# Nanobody variants against a DUF2829 domain-containing protein

The target is a DUF2829 domain-containing protein from Ligilactobacillus.

Target sequence: MIEMTIIEAIKAIKDGQAITRKDEIGFGYYIPTDGPGGVEMYEEDGNLLSIRWNPRKDDLIADDWVIVKKITPRKKRYFHN

Starting nanobody, numbered sequentially like the target: QVQLQESGGGLVQPGGSLRLSCAASGSTFVFNMMGWYRQAPGKQRELVAAIRKNGSPIYADSVKGRFTISRDNAKNTVYLQMNSLKPEDTAVYYCTAVNIDLGKRYWGQGTQVTVSS

Every structure and binding effect described here is a computed prediction; nothing has been measured.

## 1. Y59I and R105F

Predicted affinity class for Y59I with R105F: compromised, by a wide margin. The starting nanobody is the first incumbent, and it stays. In it, Y59 (CDR2) only grazes target M41, while R105 (CDR3) hydrogen-bonds to the backbone of target G26 and lies against target F27. The variant has no reliable modelled pose, so its new contacts are unknown. Phenylalanine cannot make the arginine's hydrogen bond, which may contribute, but the two mutations are not separated.

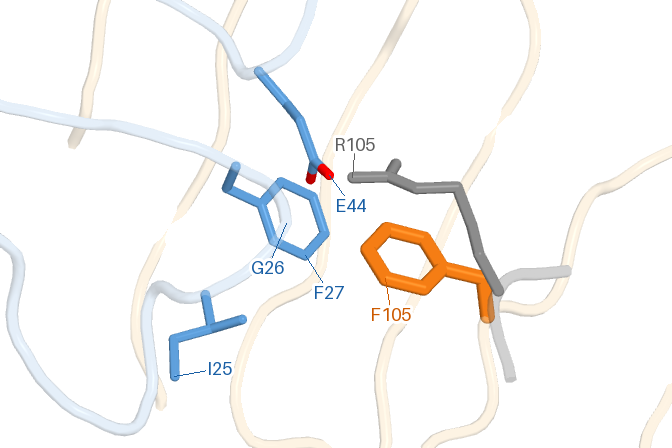
R105F in close-up, with the old side chain in gray, the new one in orange and target residues I25, G26, F27 and E44 in blue. In every panel, a dashed line is a polar contact in that particular model; the text counts only contacts that most of the models share.

## 2. M33W and K53D

As a variant of the incumbent, M33W with K53D is predicted to be a much weaker binder of the target. M33 (CDR1) sits against target D23, E24 and F27, and K53 (CDR2) has no steady partner. No dependable pose emerges for the variant. Tryptophan is much bulkier than methionine and may not fit this spot, and K53D swaps a positive charge for a negative one on a binder facing several acidic target residues. Either could be responsible. Neither mutation is kept.

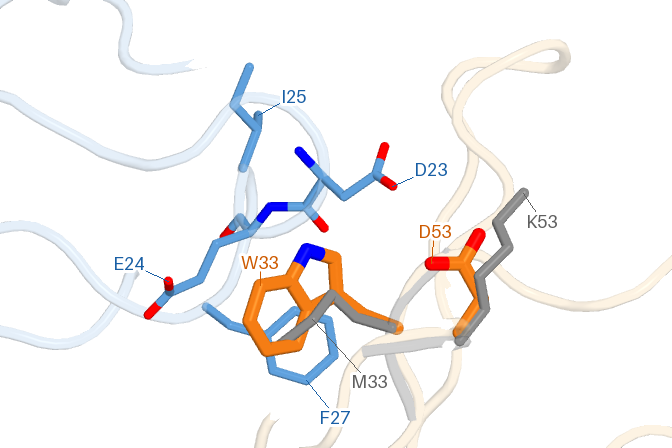
M33W and K53D, with the variant laid onto the earlier design's pose, near target D23, E24, I25 and F27.

## 3. G35L and I100V

The variant G35L with I100V is annotated as affinity-lowering, again by prediction. G35 (CDR1) just touches target F27, and I100 (CDR3) packs against target D23. The model gives no trustworthy pose for the pair. I100V is a mild change, trimming a nonpolar side chain slightly. G35L is more drastic, putting a bulky side chain where there was none, so crowding near F27 is a plausible cause, though not an isolated one. The incumbent is unchanged.

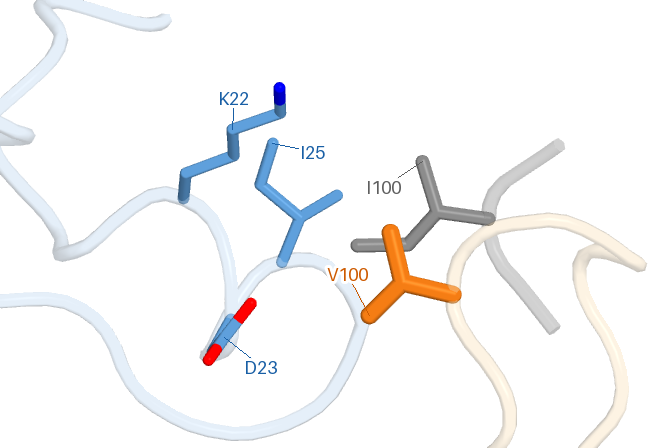
I100V in close-up, with target K22, D23 and I25.

## 4. I100Y and R105F

It is through I100Y and R105F that the binder is modified here, and its predicted affinity for the target falls sharply. Both positions are in CDR3: I100 rests on target D23, and R105 holds the G26 backbone and covers F27. The modelled pose is too uncertain to read. As in variant 1, R105F removes a charged, hydrogen-bonding side chain, which may matter. I100Y adds size and a hydroxyl group, and its share of the loss is unknown. The incumbent remains the starting nanobody.

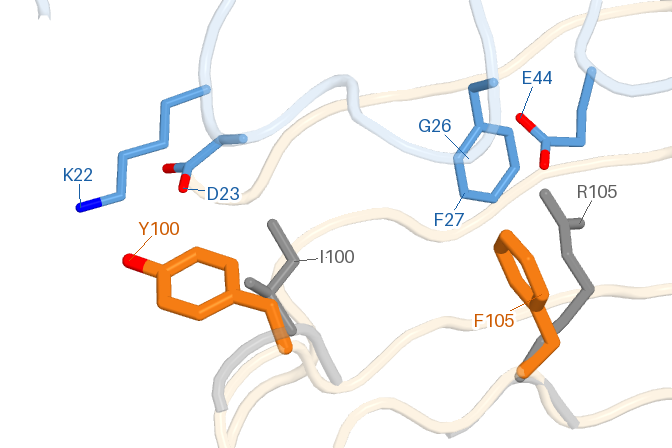
I100Y and R105F, with the variant laid onto the earlier design's pose, near target K22, D23, G26, F27 and E44.

## 5. P57V

Predicted affinity class for P57V: compromised. This is a single mutation, so the effect belongs to it alone. P57 (CDR2) packs against target R56. Valine is also nonpolar and of similar size, so lost greasiness is an unlikely explanation. Proline is the more rigid residue, and the loop may depend on that stiffness. With no firm pose for V57, this stays an inference. P57 is retained.

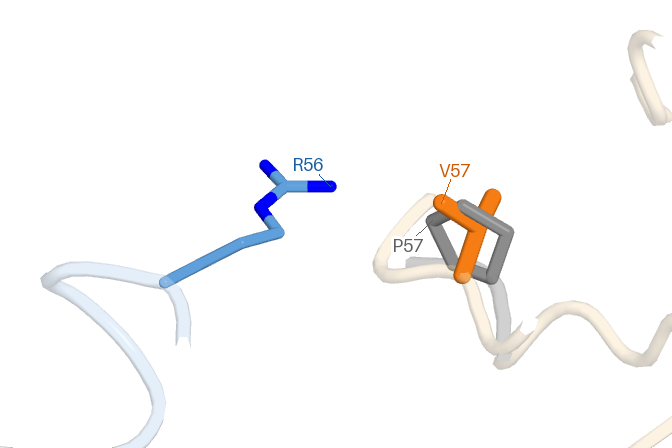
P57V in close-up, with target R56.

## 6. S56W and G103E

As a variant of the incumbent, S56W with G103E is predicted to be a stronger binder of the target. S56 (CDR2) hydrogen-bonds to target D58. W56 keeps a hydrogen bond to D58 and also packs against D58 and R56. In CDR3, G103 has no steady target contact, whereas E103 lies against target Y78. The broad aromatic surface of tryptophan probably helps by covering more of the target, but the gain belongs to the pair. Both mutations are carried forward in the new incumbent.

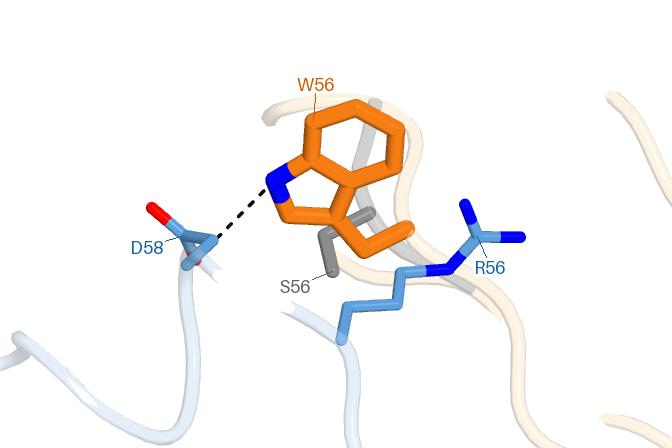
S56W in close-up, with target R56 and D58.

## 7. Y59V and T96G

The variant Y59V with T96G is annotated as strongly affinity-lowering in the predictions. In the incumbent, Y59 (CDR2) grazes target L49, and T96 (CDR3) packs against target F27. The variant's pose cannot be relied on. Glycine has no side chain with which to cover F27, and valine lacks tyrosine's aromatic ring. Either loss might count, and the result does not divide them. The incumbent, with W56 and E103, stands.

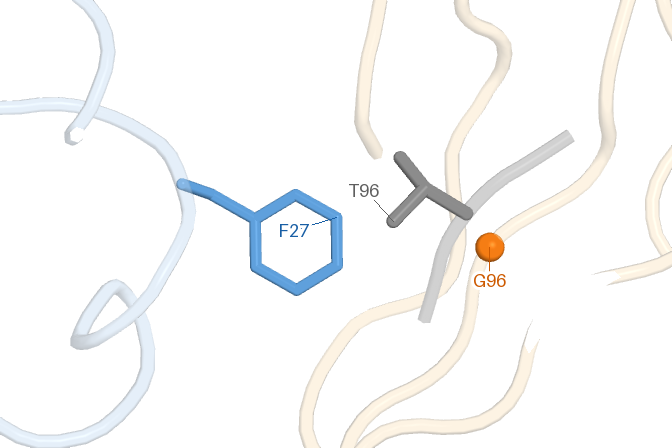
T96G in close-up, with target F27.

## 8. R105D

It is through R105D alone that the binder is modified, and its predicted affinity for the target falls. R105 (CDR3) hydrogen-bonds to the G26 backbone and packs against target F27 and F79. D105 leaves these and instead forms a salt bridge with target R77, which binder W107 now also touches. Y37, in the framework, loses its hydrogen bond to target E43. The new salt bridge apparently does not make up for what the arginine did. R105 is retained.

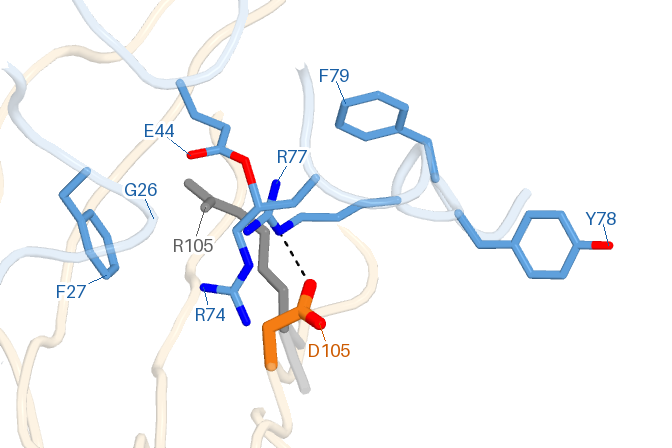
R105D in close-up, with target G26, F27, E44, R74, R77, Y78 and F79.

## 9. A50F and V98A

Predicted affinity class for A50F with V98A: improved. A50 (CDR2) packs against target F27; F50 still does, and reaches E24 and G28 as well. V98 (CDR3) also sits on F27, and the smaller A98 keeps that contact. The variant gives up hydrogen bonds from N32 to target D23 and from Y37 to target E43, along with the contact between M33 and D23. The larger aromatic surface at 50 may outweigh those losses, but V98A could contribute too. Both mutations join W56 and E103 in the new incumbent.

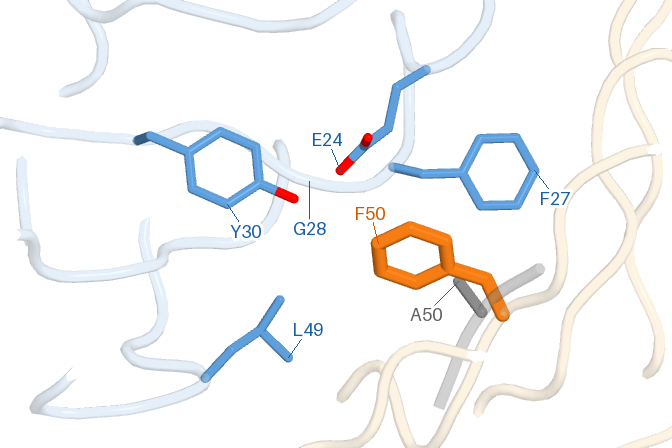
A50F in close-up, with target E24, F27, G28, Y30 and L49.

## 10. F50A and I100V

As a variant of the incumbent, F50A with I100V is predicted to be an equally effective binder of the target. F50A undoes a mutation just adopted, and A50 is back to touching F27 alone. V100 (CDR3) packs against target K22 and D23, which I100 only grazes. N32 regains its hydrogen bond to D23, M33 regains its contact there, and R52 (CDR2) adds a salt bridge with target D58. These gains may offset the lost aromatic surface. The result also leaves open how much F50 itself contributes. The incumbent keeps F50 and I100.

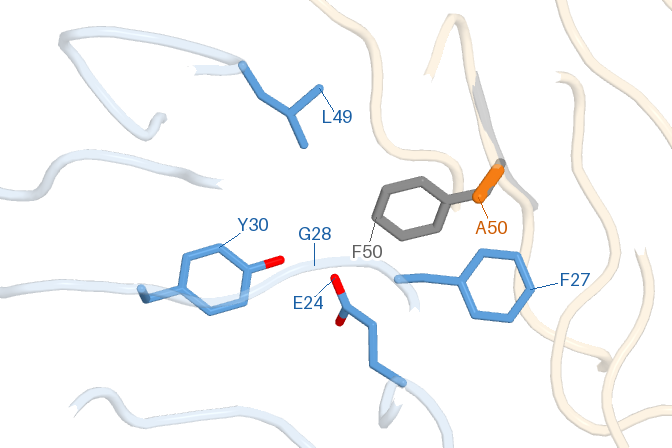
F50A in close-up, with target E24, F27, G28, Y30 and L49.

## 11. G35S and R105K

The variant G35S with R105K is annotated as affinity-preserving, as far as the model can tell. S35 (CDR1) packs against target F27, where G35 only grazes it. K105 (CDR3) still hydrogen-bonds to the G26 backbone and covers F27, but loses the arginine's salt bridge with target E44. Elsewhere, I58 gains contact with target M41, T96 leaves F27, and the R45 backbone drops its hydrogen bond to target N47. Lysine keeps the positive charge and the reach, which probably explains why it is tolerated. The incumbent is unchanged.

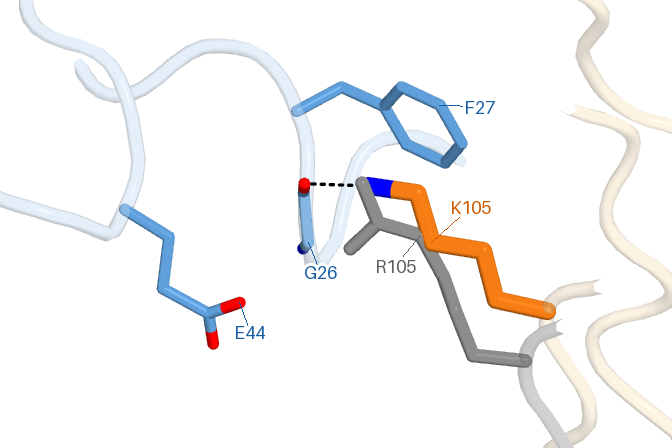
R105K in close-up, with target G26, F27 and E44.

## 12. M33L and A98I

It is through M33L and A98I that the binder is modified, and its predicted affinity for the target falls steeply. M33 (CDR1) packs against target E24 and F27, and A98 (CDR3) also sits on F27. Both replacements are nonpolar, so polarity is not the issue. A98I adds considerable bulk beside F27, and crowding there is a reasonable suspicion. The variant has no settled pose to confirm it, and M33L may share the blame. M33 and A98 stay.

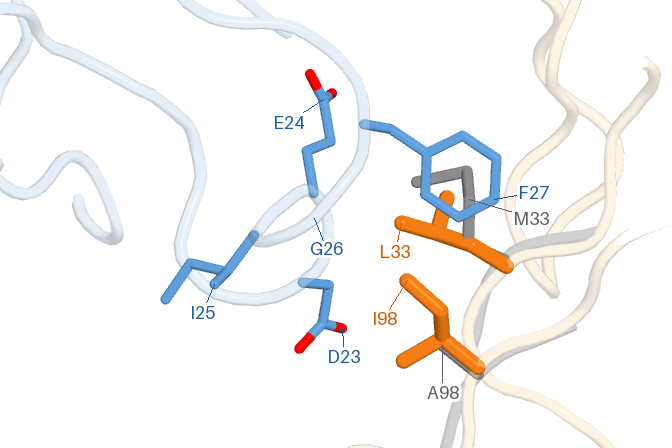
M33L and A98I in close-up, with target D23, E24, I25, G26 and F27.

## 13. N32R and M34I

Predicted affinity class for N32R with M34I: compromised. Both mutations are in CDR1. N32 packs against target D23; R32 does too, and adds a salt bridge of opposite charges. I34 grazes target F27 just as M34 does, and I100 gains contact with target I25. On contacts alone this looks like an improvement, so they do not explain the decline. The incumbent keeps N32 and M34.

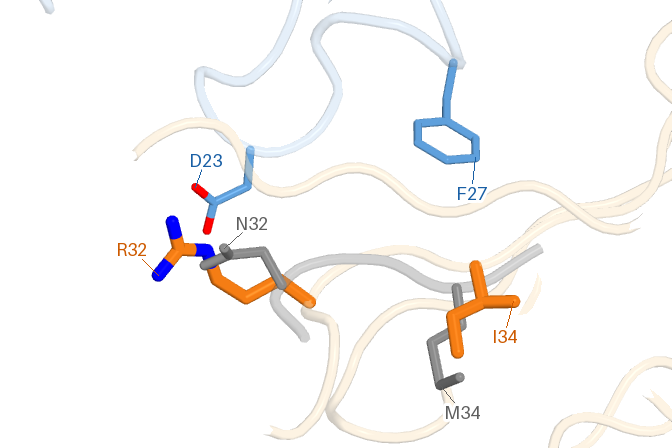
N32R and M34I in close-up, with target D23 and F27.

## 14. F50K and W56N

As a variant of the incumbent, F50K with W56N is predicted to be a weaker binder of the target. Both positions are in CDR2. K50 forms a salt bridge with target E24 and hydrogen-bonds to the F27 backbone, but no longer covers G28. N56 still touches target R56 and D58, and hydrogen-bonds to D58 and D59; N54 also bonds to D58. Meanwhile L47 leaves F27, and the R45 backbone loses N47. The added polar contacts seem not to replace the two aromatic surfaces. F50 and W56 remain.

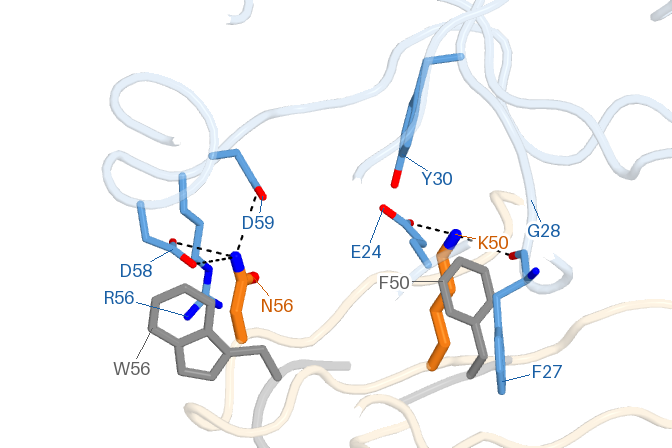
F50K and W56N in close-up, with target E24, F27, G28, Y30, R56, D58 and D59.

## 15. M33Q and I100R

The variant M33Q with I100R is annotated as affinity-lowering, with a large predicted drop. M33 (CDR1) packs against target E24 and F27, and I100 (CDR3) grazes target K22 and D23. Both mutations replace a nonpolar side chain with a polar one. R100 also brings a positive charge close to K22, though D23 is near enough to complicate that argument. The pose is unresolved, and so is each mutation's share. The incumbent stands.

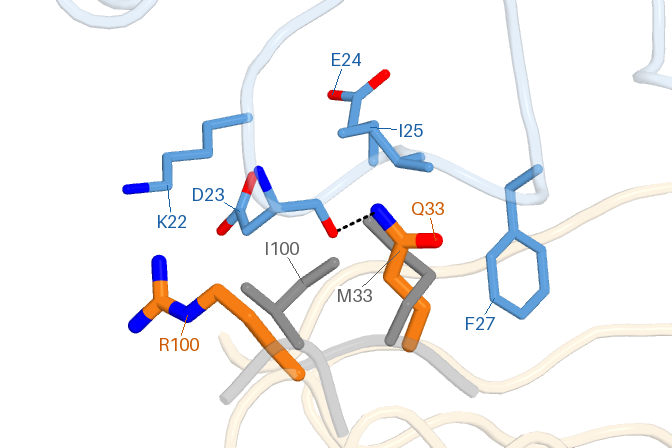
M33Q and I100R in close-up, with target K22, D23, E24, I25 and F27.

## 16. M34I and T96V

It is through M34I and T96V that the binder is modified, and its predicted affinity for the target falls. I34 (CDR1) grazes target F27 as M34 does, and V96 (CDR3) packs against F27 as T96 does. The differences lie elsewhere: R105 leaves F27, W56 leaves D58, and I58 gains M41. Valine lacks threonine's hydroxyl group, which may matter, but the contacts give no clear reason. M34 and T96 are retained.

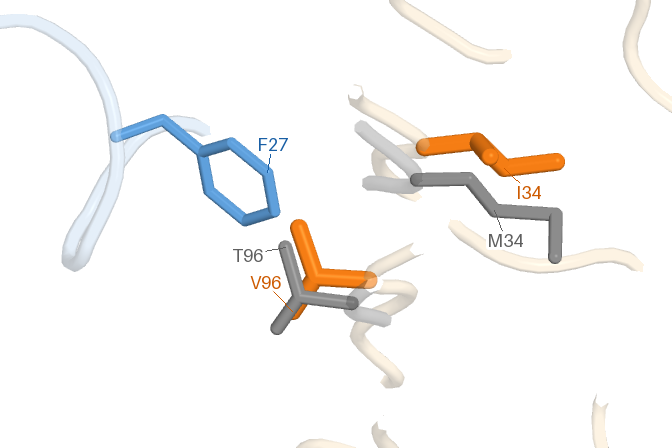
T96V and M34I in close-up, with target F27.

## 17. M33A

Predicted affinity class for M33A: improved. The mutation is alone, so the gain is its own. M33 (CDR1) packs against target E24 and F27; A33 keeps only F27. Around it, N32 hydrogen-bonds to target D23, Y37 hydrogen-bonds to target E43, and R52 packs against D23, while W56 leaves D58. A smaller side chain may give its neighbours room to settle. A33 enters the incumbent.

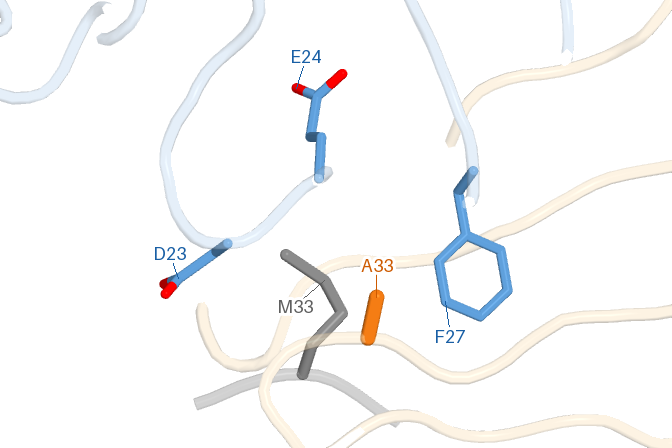
M33A in close-up, with target D23, E24 and F27.

## The final design

The last incumbent is the best design overall. It carries M33A, A50F, S56W, V98A and G103E, and is predicted to bind far better than the starting nanobody. Its modelled interface is only moderately confident, and whether it binds in reality is unknown.

Final nanobody: QVQLQESGGGLVQPGGSLRLSCAASGSTFVFNAMGWYRQAPGKQRELVAFIRKNGWPIYADSVKGRFTISRDNAKNTVYLQMNSLKPEDTAVYYCTAANIDLEKRYWGQGTQVTVSS

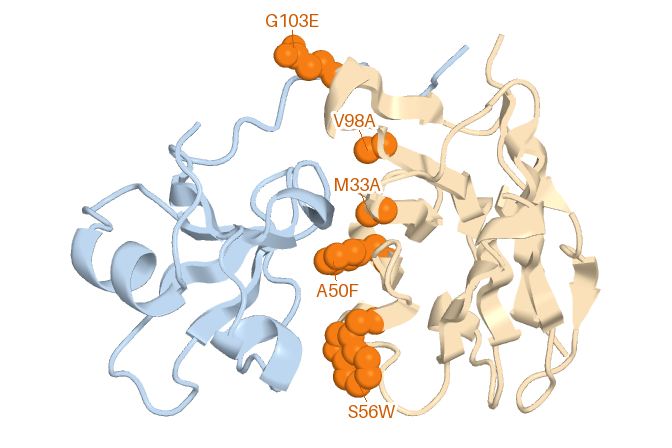
The whole final complex, with the target in pale blue, the binder in pale orange and the side chains that differ from the start as orange spheres.

## What this target wants from a binder

The predictions favor a binder that closes around target F27 with side chains of the right size. At position 33, alanine is the one replacement that helps, and it does so alone; tryptophan, leucine and glutamine all appear in pairs that lose heavily. At 98, alanine belongs to a winning pair and isoleucine to a losing one, so small looks safer. T96 is best left alone, since neither glycine nor valine appears in a successful pair. Leucine at 35 is also suspect, while serine is tolerated.

Position 105 calls for a long, positively charged side chain that can reach the G26 backbone. Lysine passes alongside G35S, aspartate fails alone, and phenylalanine fails in both its pairs. At 100, a nonpolar, aliphatic side chain is the cautious choice: valine is neutral in one pair and part of a loss in another, while tyrosine and arginine appear only in large losses.

In CDR2, tryptophan at 56 looks favorable over target R56 and D58, though it was never tested alone. Phenylalanine at 50 is less certain, because returning to alanine alongside I100V costs nothing. P57 is worth keeping.

R52 faces the acidic target residues E24, D58 and D59, R45 pairs with D45, and D61 bonds to L49 and S50. None of these was mutated, so their value is inferred from contacts alone. Finally, a new salt bridge is no guarantee: N32R, R105D and F50K each gain one in variants predicted to be weaker.